Substitutions in a minibinder against bacterial cytidine deaminase

The target is a bacterial cytidine deaminase: MPSPQQRSRLVEEALLARQRAYAPYSRYQVGAAVLTADGQIYVGCNVENAAYPATICAERVALTSAVANGQRDFVALAVATADGGTPCGICRQVMAELGPAMEVYLVNGQGQVVHSTTVKALLPDSFSAASLIAGTSGG

The starting minibinder is: SKYSLEEKIELIKPELENFLNELEYTAKYIEENKDKLTAEDIKDSIDFIEDERERTMRRIEEIIRQ

Computed backbone of the complex, before any changes:
């Protein structure tokens, strides 16, 4: 569980990252910040594409950047939007893969945490490595 | 003035709610980590809450002035 200071810093970083979003098509700016177990923060913002399926959400940018920097253990994720909206299904699956025990803070444009939840609550019974093992075992 | 009384109330309510959420979170943090926290860690958490209270009151005062 992050300290109050760590949560506050994580929210602030998500808000700052949101300002850098590339969202010319939807105009819906999203920022994200992930806290690693060793106390580091990695950020992301959504990067839209004219071919919409090629769009990368802020949460995935933050998580994949952290992995690219050698991180494997994630504690919490803050997601900043205008209204504190919830992550999409693709982002929930990536969150479930990389940090199934993460706390998730949904943050509005004013920096207020409007909802606090977990990855498990956002995507119950997610496809996992156990799903792959069960399928291959049943073979 | 920039805001009607009703508009000021609607701006102040989420500020108070946010501060209450910070209090609740901090209390939960202290309880869930009580076996790991030092007296200094607890003091740091209380100091954080006092700082958050001050920031919240400044934002509310600014809303009232508008």
């Amino acid at each position: 569980m992050p300290s109050p200071q760590q949560r506050s810093r994580l929210v602030e970083e998500a808000l700052l990252a949101r300002q850098r979003a590339y969202a010319p098509y939807s105009r819906y700016q999203v920022g994200a910040a992930v806290l690693t177990a060793d106390g580091q923060i990695y950020v992301g913002c959504n990067v839209e594409n004219a071919a919409y399926p090629a769009t990368i959400c802020a949460e995935r940018v933050a998580l994949t950047s952290a992995v690219a920097n050698g991180q494997r253990d994630f504690v919490a994720l803050a997601v900043a939007t205008a209204d504190g909206g919830t992550p999409c299904g693709i982002c929930r699956q990536v969150m479930a893969e990389l940090g199934p025990a993460m706390e998730v803070y949904l943050v509005n444009g004013q920096g207020q945490v409007v909802h606090s939840t977990t990855v498990k609550a956002l995507l119950p019974d997610s496809f996992s490595a156990a799903s792959l093992i069960a399928g291959t075992s049943g073979g | 003035s920039k805001y009607s009384l009703e508009e000021k109330i609607e701006l102040i309510k989420p500020e108070l709610e946010n501060f209450l959420n910070e209090l609740e979170y901090t209390a939960k943090y202290i309880e869930e980590n009580k076996d790991k926290l030092t007296a200094e860690d607890i003091k740091d958490s209380i100091d954080f809450i006092e700082d958050e209270r001050e920031r919240t009151m400044r934002r509310i005062e600014e809303i009232i002035r508008q």

Nothing here was measured; every structure and every effect on binding comes from a computational prediction.

1. Might the Asn18→Glu variant be expected to bind more poorly than its parent, the best design so far? Prediction: yes, poorer binding is expected. In the binder's first helix, both side chains rest against the target's loop residue Gln112, so the contacts leave the loss unexplained. The added negative charge may be unwelcome here. The starting design remains the parent.

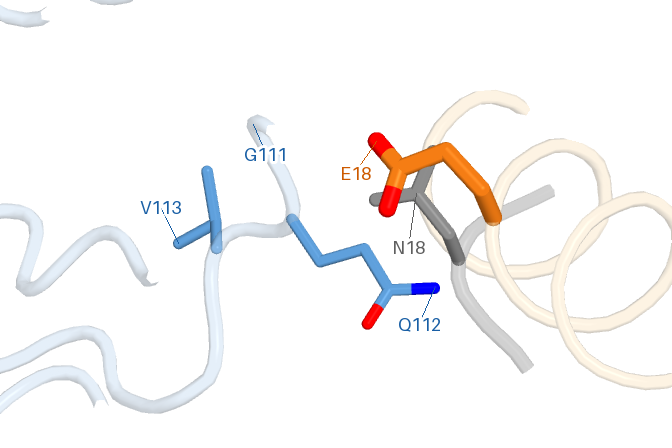
Asn18→Glu beside the target's Gly111, Gln112 and Val113, with the old side chain gray, the new one orange and target residues blue. Each close-up shows one of several predicted models, with close polar atoms joined by dashes; the description keeps to bonds found in a majority of the models.

2. Would Pro14→Gly/Asn21→Asp/Lys28→Arg, all in the first helix, hurt how the binder sticks? Prediction: no, it should help. Asn21 only grazed the target, whereas Asp21 forms a salt bridge with its Arg7. Arg28 keeps lysine's contact with the target's Met1 and adds a salt bridge to its Glu103. Position 14 loses a backbone hydrogen bond to target Gln112, while the binder's Asn18 gains one to the backbone of target Val113. The new charge pairs plausibly explain the gain, though no substitution is tested alone. All three are carried forward.

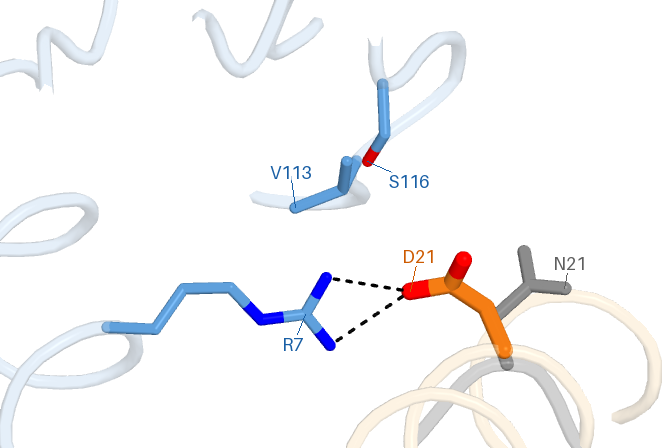
Asn21→Asp with the target's Arg7, Val113 and Ser116.

3. In what direction, if any, would Tyr29→Thr move binding? Prediction: sharply downward. In the parent, this first-helix tyrosine lies across the target's Met1, Pro2, Ser3 and Pro4. With threonine, the model cannot place the binder reliably. A short, branched side chain probably cannot cover the stretch that an aromatic ring spans. Tyr29 stays.

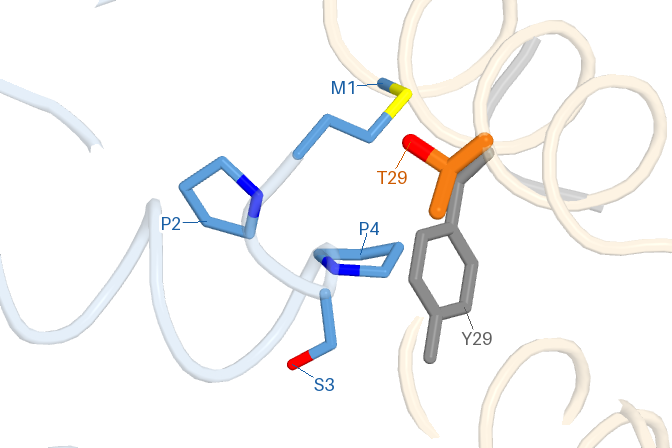
Tyr29→Thr, laid onto the parent's pose, with the target's Met1, Pro2, Ser3 and Pro4.

4. What is the verdict on Asp44→Ile/Phe48→Thr, in the second helix? Prediction: severely detrimental. Phe48 covered the target's Pro4, Gln5 and Ser8, but threonine reaches only Pro4. Ile44 leans on target Gln5 without the earlier backbone hydrogen bond. The binder's Ser45 and Arg59 pick up contacts, yet its Asp21 loses the salt bridge to Arg7, suggesting a shift in how it sits. The pair is dropped.

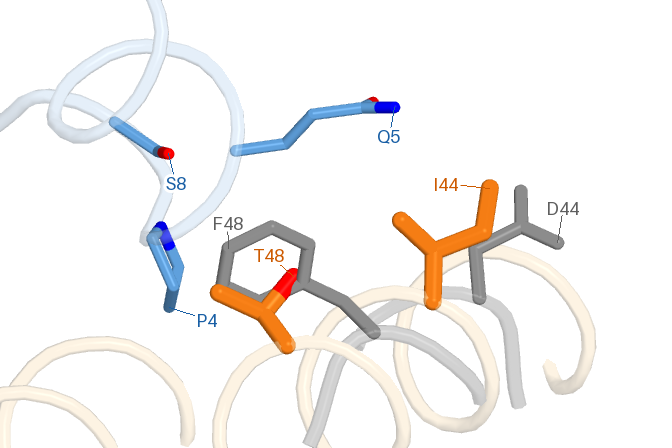
Phe48→Thr and Asp44→Ile with the target's Pro4, Gln5 and Ser8.

5. Following Phe48→Ile alone, how does the binder compare with the parent? Prediction: it binds worse. Isoleucine holds the target's Pro4 and Gln5 but misses Ser8. The binder's Ser45 and Arg59 again make new contacts, while its Asn18 leaves target Gln112 and its Asp21 loses the salt bridge. Being hydrophobic is apparently not enough; the ring's breadth seems to matter. Phe48 is retained.

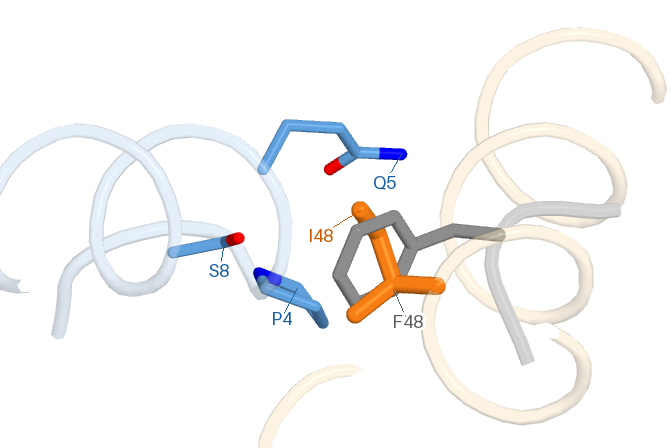
Phe48→Ile with the target's Pro4, Gln5 and Ser8.

6. Would Arg28→Trp/Glu32→Leu be expected to raise or lower binding? Prediction: lower it, most likely. Tryptophan cannot form arginine's salt bridge with the target's Glu103, and it only brushes Met1. Leu32 meets Met1 as glutamate did, and the binder's Gly14 regains the backbone hydrogen bond to target Gln112. The lost charge pair is the likeliest cause, though the substitutions are not separated. Neither is kept.

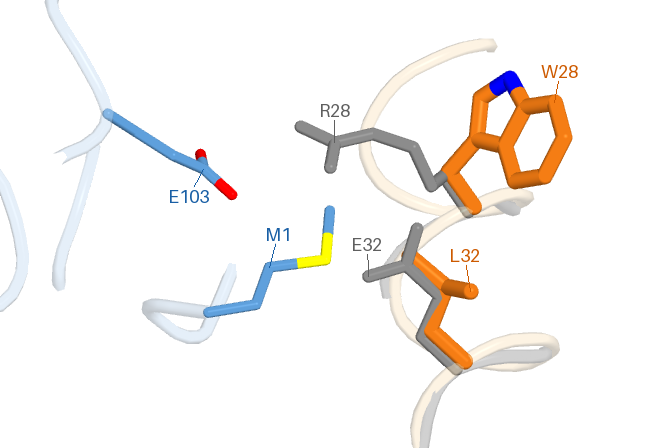
Arg28→Trp and Glu32→Leu with the target's Met1 and Glu103.

7. Might Asp44→Ile by itself be expected to weaken binding? Prediction: no, binding should be similar. The hydrogen bond to the target's Gln5 uses the binder's backbone and survives the change of side chain; Gly14 also bonds to target Gln112. This points to Phe48→Thr as the main problem in step 4. The parent is unchanged.

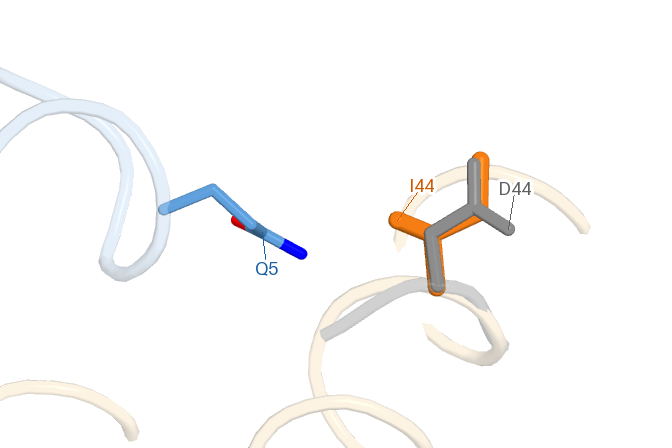
Asp44→Ile beside the target's Gln5.

8. Would Met57→Ile hurt the binder's grip? Prediction: no, it should actually help. Neither side chain at this second-helix position makes lasting contact with the target, so the interface offers no explanation. An effect on how the binder's helices fit together is possible, but only a guess. Ile57 joins the parent.

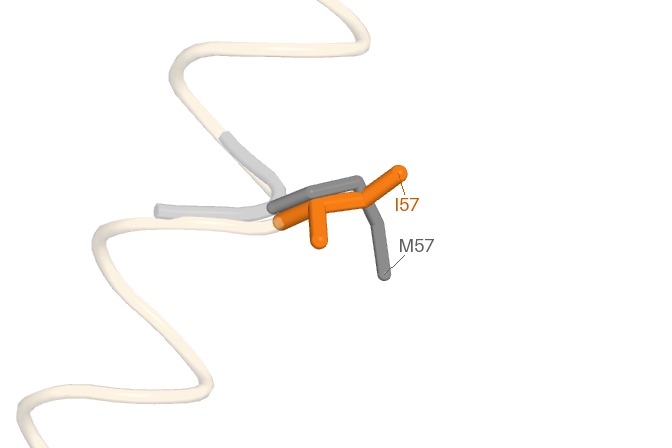
Met57→Ile, with no target residue near enough to draw.

9. Which way, if either, would Glu32→Ser/Phe48→Met move binding? Prediction: steeply downward. The short serine nearly loses the target's Met1, which glutamate lay against. Methionine, like isoleucine before it, reaches the target's Pro4 and Gln5 but not Ser8. Both contact patches shrink, and either could contribute to the loss. Both substitutions are discarded.

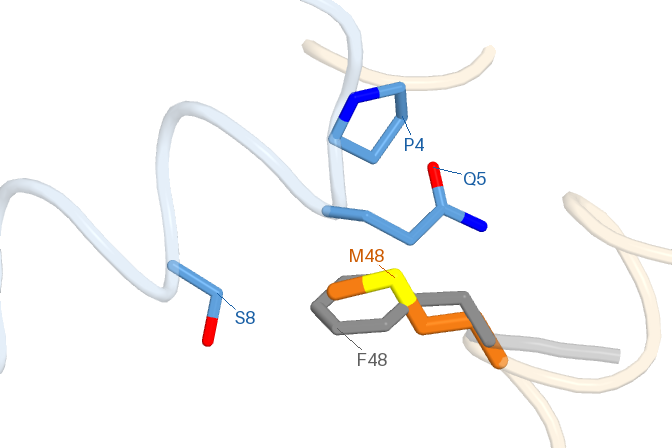
Phe48→Met with the target's Pro4, Gln5 and Ser8.

10. And the verdict on Glu22→Trp/Arg28→His/Tyr29→Ile? Prediction: highly detrimental. The model finds no dependable arrangement for the complex, so there are no new contacts to read. The replaced residues supplied salt bridges to the target's Arg7 and Glu103, along with the ring covering Met1 through Pro4. Step 3 suggests that losing Tyr29 could be enough, but blame cannot be divided. The parent stands.

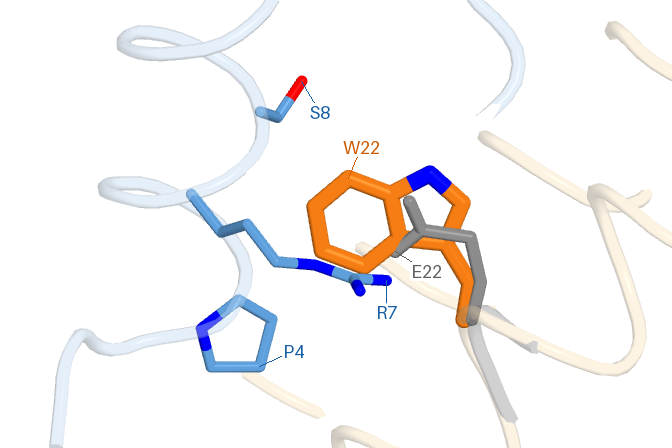
Glu22→Trp, laid onto the parent's pose, with the target's Pro4, Arg7 and Ser8.

11. After Glu15→Tyr/Asn33→Ser, how does the variant compare with the parent? Prediction: it binds less well. Both positions lie at the margins of the interface, on the first helix. Glu15 skimmed the target's Gln112, and tyrosine merely skims Gln110 as well. Serine gives up asparagine's faint contact with target Met1. Such small differences do not clearly account for the decline. Neither substitution goes forward.

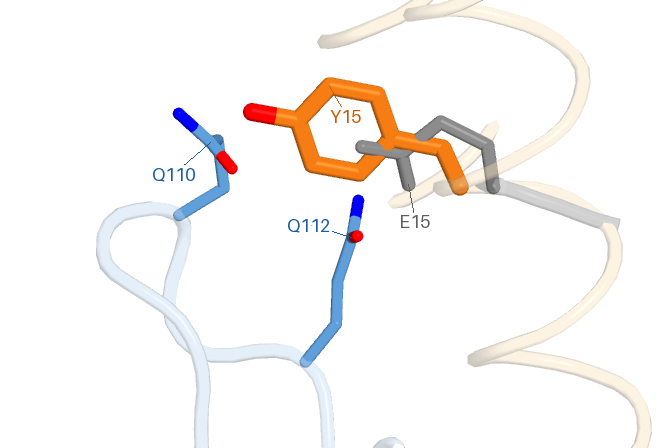
Glu15→Tyr near the target's Gln110 and Gln112.

12. Would Glu22→Leu, in the first helix, raise or lower binding? Prediction: neither; it would likely leave binding about the same. Glutamate's salt bridge with the target's Arg7 gives way to glancing contacts with Pro4 and Arg7. That bridge seems dispensable, perhaps because the binder's Asp21 already pairs with the same arginine. Leucine is not adopted.

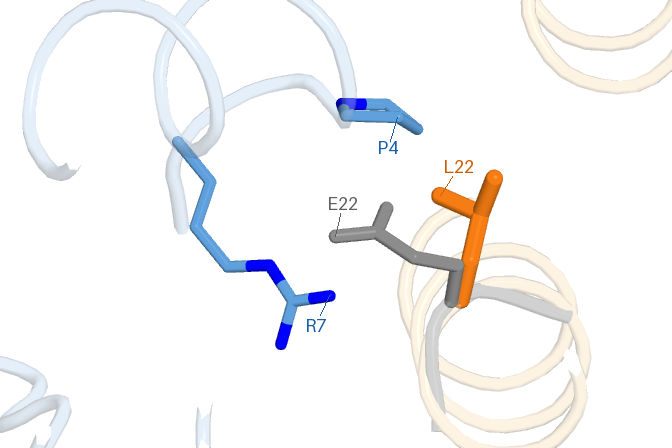
Glu22→Leu with the target's Pro4 and Arg7.

13. Might the Glu22→Asn/Arg55→Lys variant be expected to bind more poorly? Prediction: no, it should bind better. Asn22 replaces the salt bridge to the target's Arg7 with a hydrogen bond. Position 55, in the second helix, has no persistent target contact before or after. A neutral polar partner may suit an arginine already paired with Asp21, but the gain cannot be assigned to either substitution. Both enter the parent.

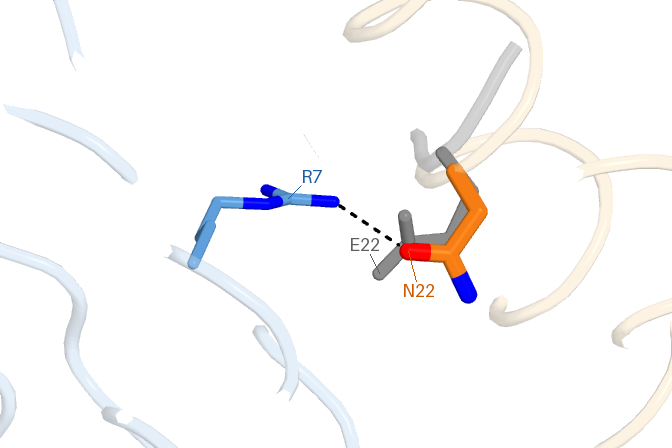
Glu22→Asn beside the target's Arg7.

14. Would Glu54→Lys harm binding? Prediction: no, there is likely no real effect. The charge is reversed, but neither residue at this second-helix site engages the target consistently, which probably explains the tolerance. The parent keeps Glu54.

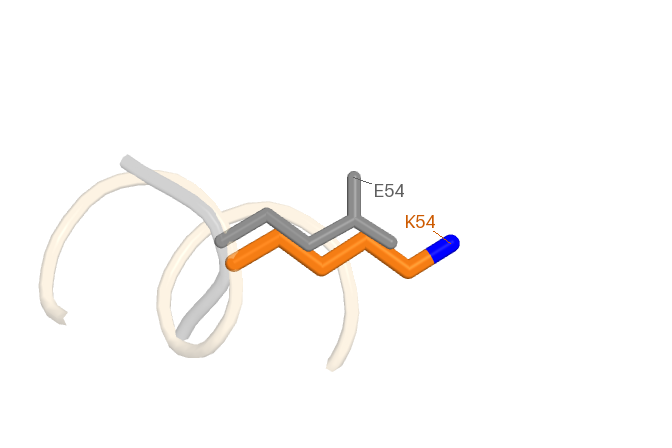
Glu54→Lys, with no target residue within drawing range.

15. In what direction, if any, would Asp51→Glu shift binding? Prediction: none; it stays roughly put. This second-helix side chain keeps its charge and grows by one carbon, still without a stable contact to the target. Asp51 remains.

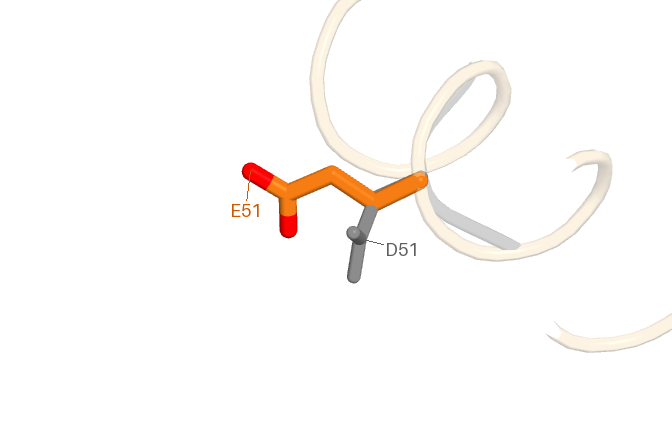
Asp51→Glu, with no target residue close enough to show.

16. What is the verdict on Tyr25→Phe/Phe48→Val? Prediction: strongly detrimental. In the first helix, Phe25 still nestles among the target's Met1, Pro2, Pro4, Arg7 and Tyr105. Without the hydroxyl, however, it loses tyrosine's hydrogen bonds to Tyr105 and the Pro2 backbone. Val48 falls short of target Ser8. Since replacing Phe48 alone was already costly in step 5, the hydroxyl's share is uncertain. Both original rings stay.

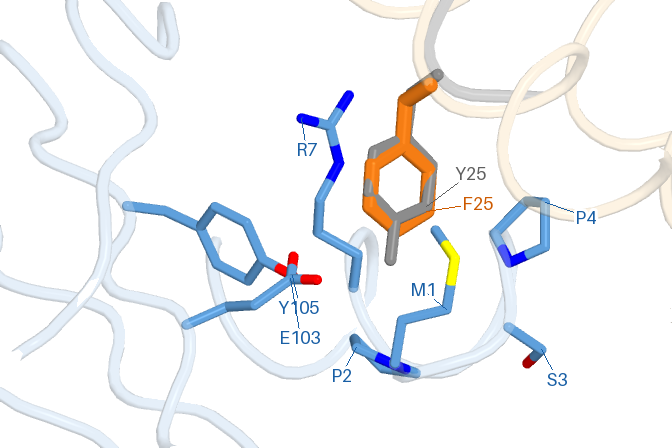
Tyr25→Phe among the target's Met1, Pro2, Ser3, Pro4, Arg7, Glu103 and Tyr105.

17. Following Glu17→Ala/Asn18→Ser/Ile30→Leu, how does the binder compare with the parent? Prediction: it binds comparably. Of these first-helix positions, 17 and 30 have no regular target contact in either form. Ser18 rests against the target's Gln112 as asparagine did. Set beside step 1, this suggests that a small neutral residue suits the spot better than glutamate. The substitutions are not taken up.

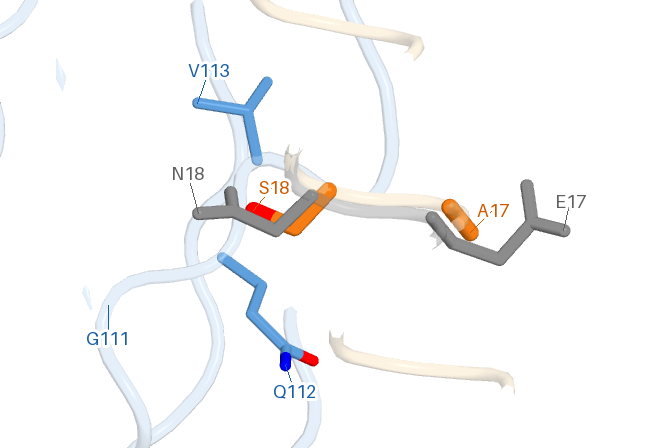
Asn18→Ser and Glu17→Ala near the target's Gly111, Gln112 and Val113.

The best design overall comes from step 13 and carries Pro14→Gly/Asn21→Asp/Glu22→Asn/Lys28→Arg/Arg55→Lys/Met57→Ile. It is predicted to bind far better than the starting design, with a confidently modelled interface.

Its sequence is: SKYSLEEKIELIKGELENFLDNLEYTARYIEENKDKLTAEDIKDSIDFIEDEREKTIRRIEEIIRQ

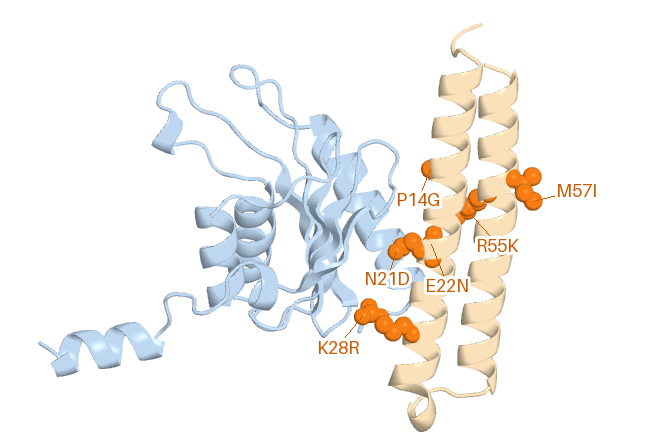
The final complex, with the target pale blue, the binder pale orange and side chains that differ from the start as orange spheres.

What does this target want from a binder? The predictions favor aromatic rings over its N-terminal stretch: Tyr29 across Met1 through Pro4, Phe48 spanning Pro4, Gln5 and Ser8, and Tyr25 with its hydrogen bonds to Pro2 and Tyr105. Around these they favor complementary charges, with the binder's Asp21 facing target Arg7 and its Arg28 facing target Glu103. The neutral Asn22 offers Arg7 a further hydrogen bond.

At the edges, the favored design keeps a small neutral residue at 18 against target Gln112, Thr26 against Pro4, and a side chain at 32 long enough to reach Met1. Positions 14 and 44 bond through their backbones. Ile57 is also favored, for reasons the contacts do not reveal. The predictions argue against smaller, nonaromatic residues at 29 or 48, against glutamate at 18 and, less certainly, against giving up the charge at 28 or the hydroxyl at 25.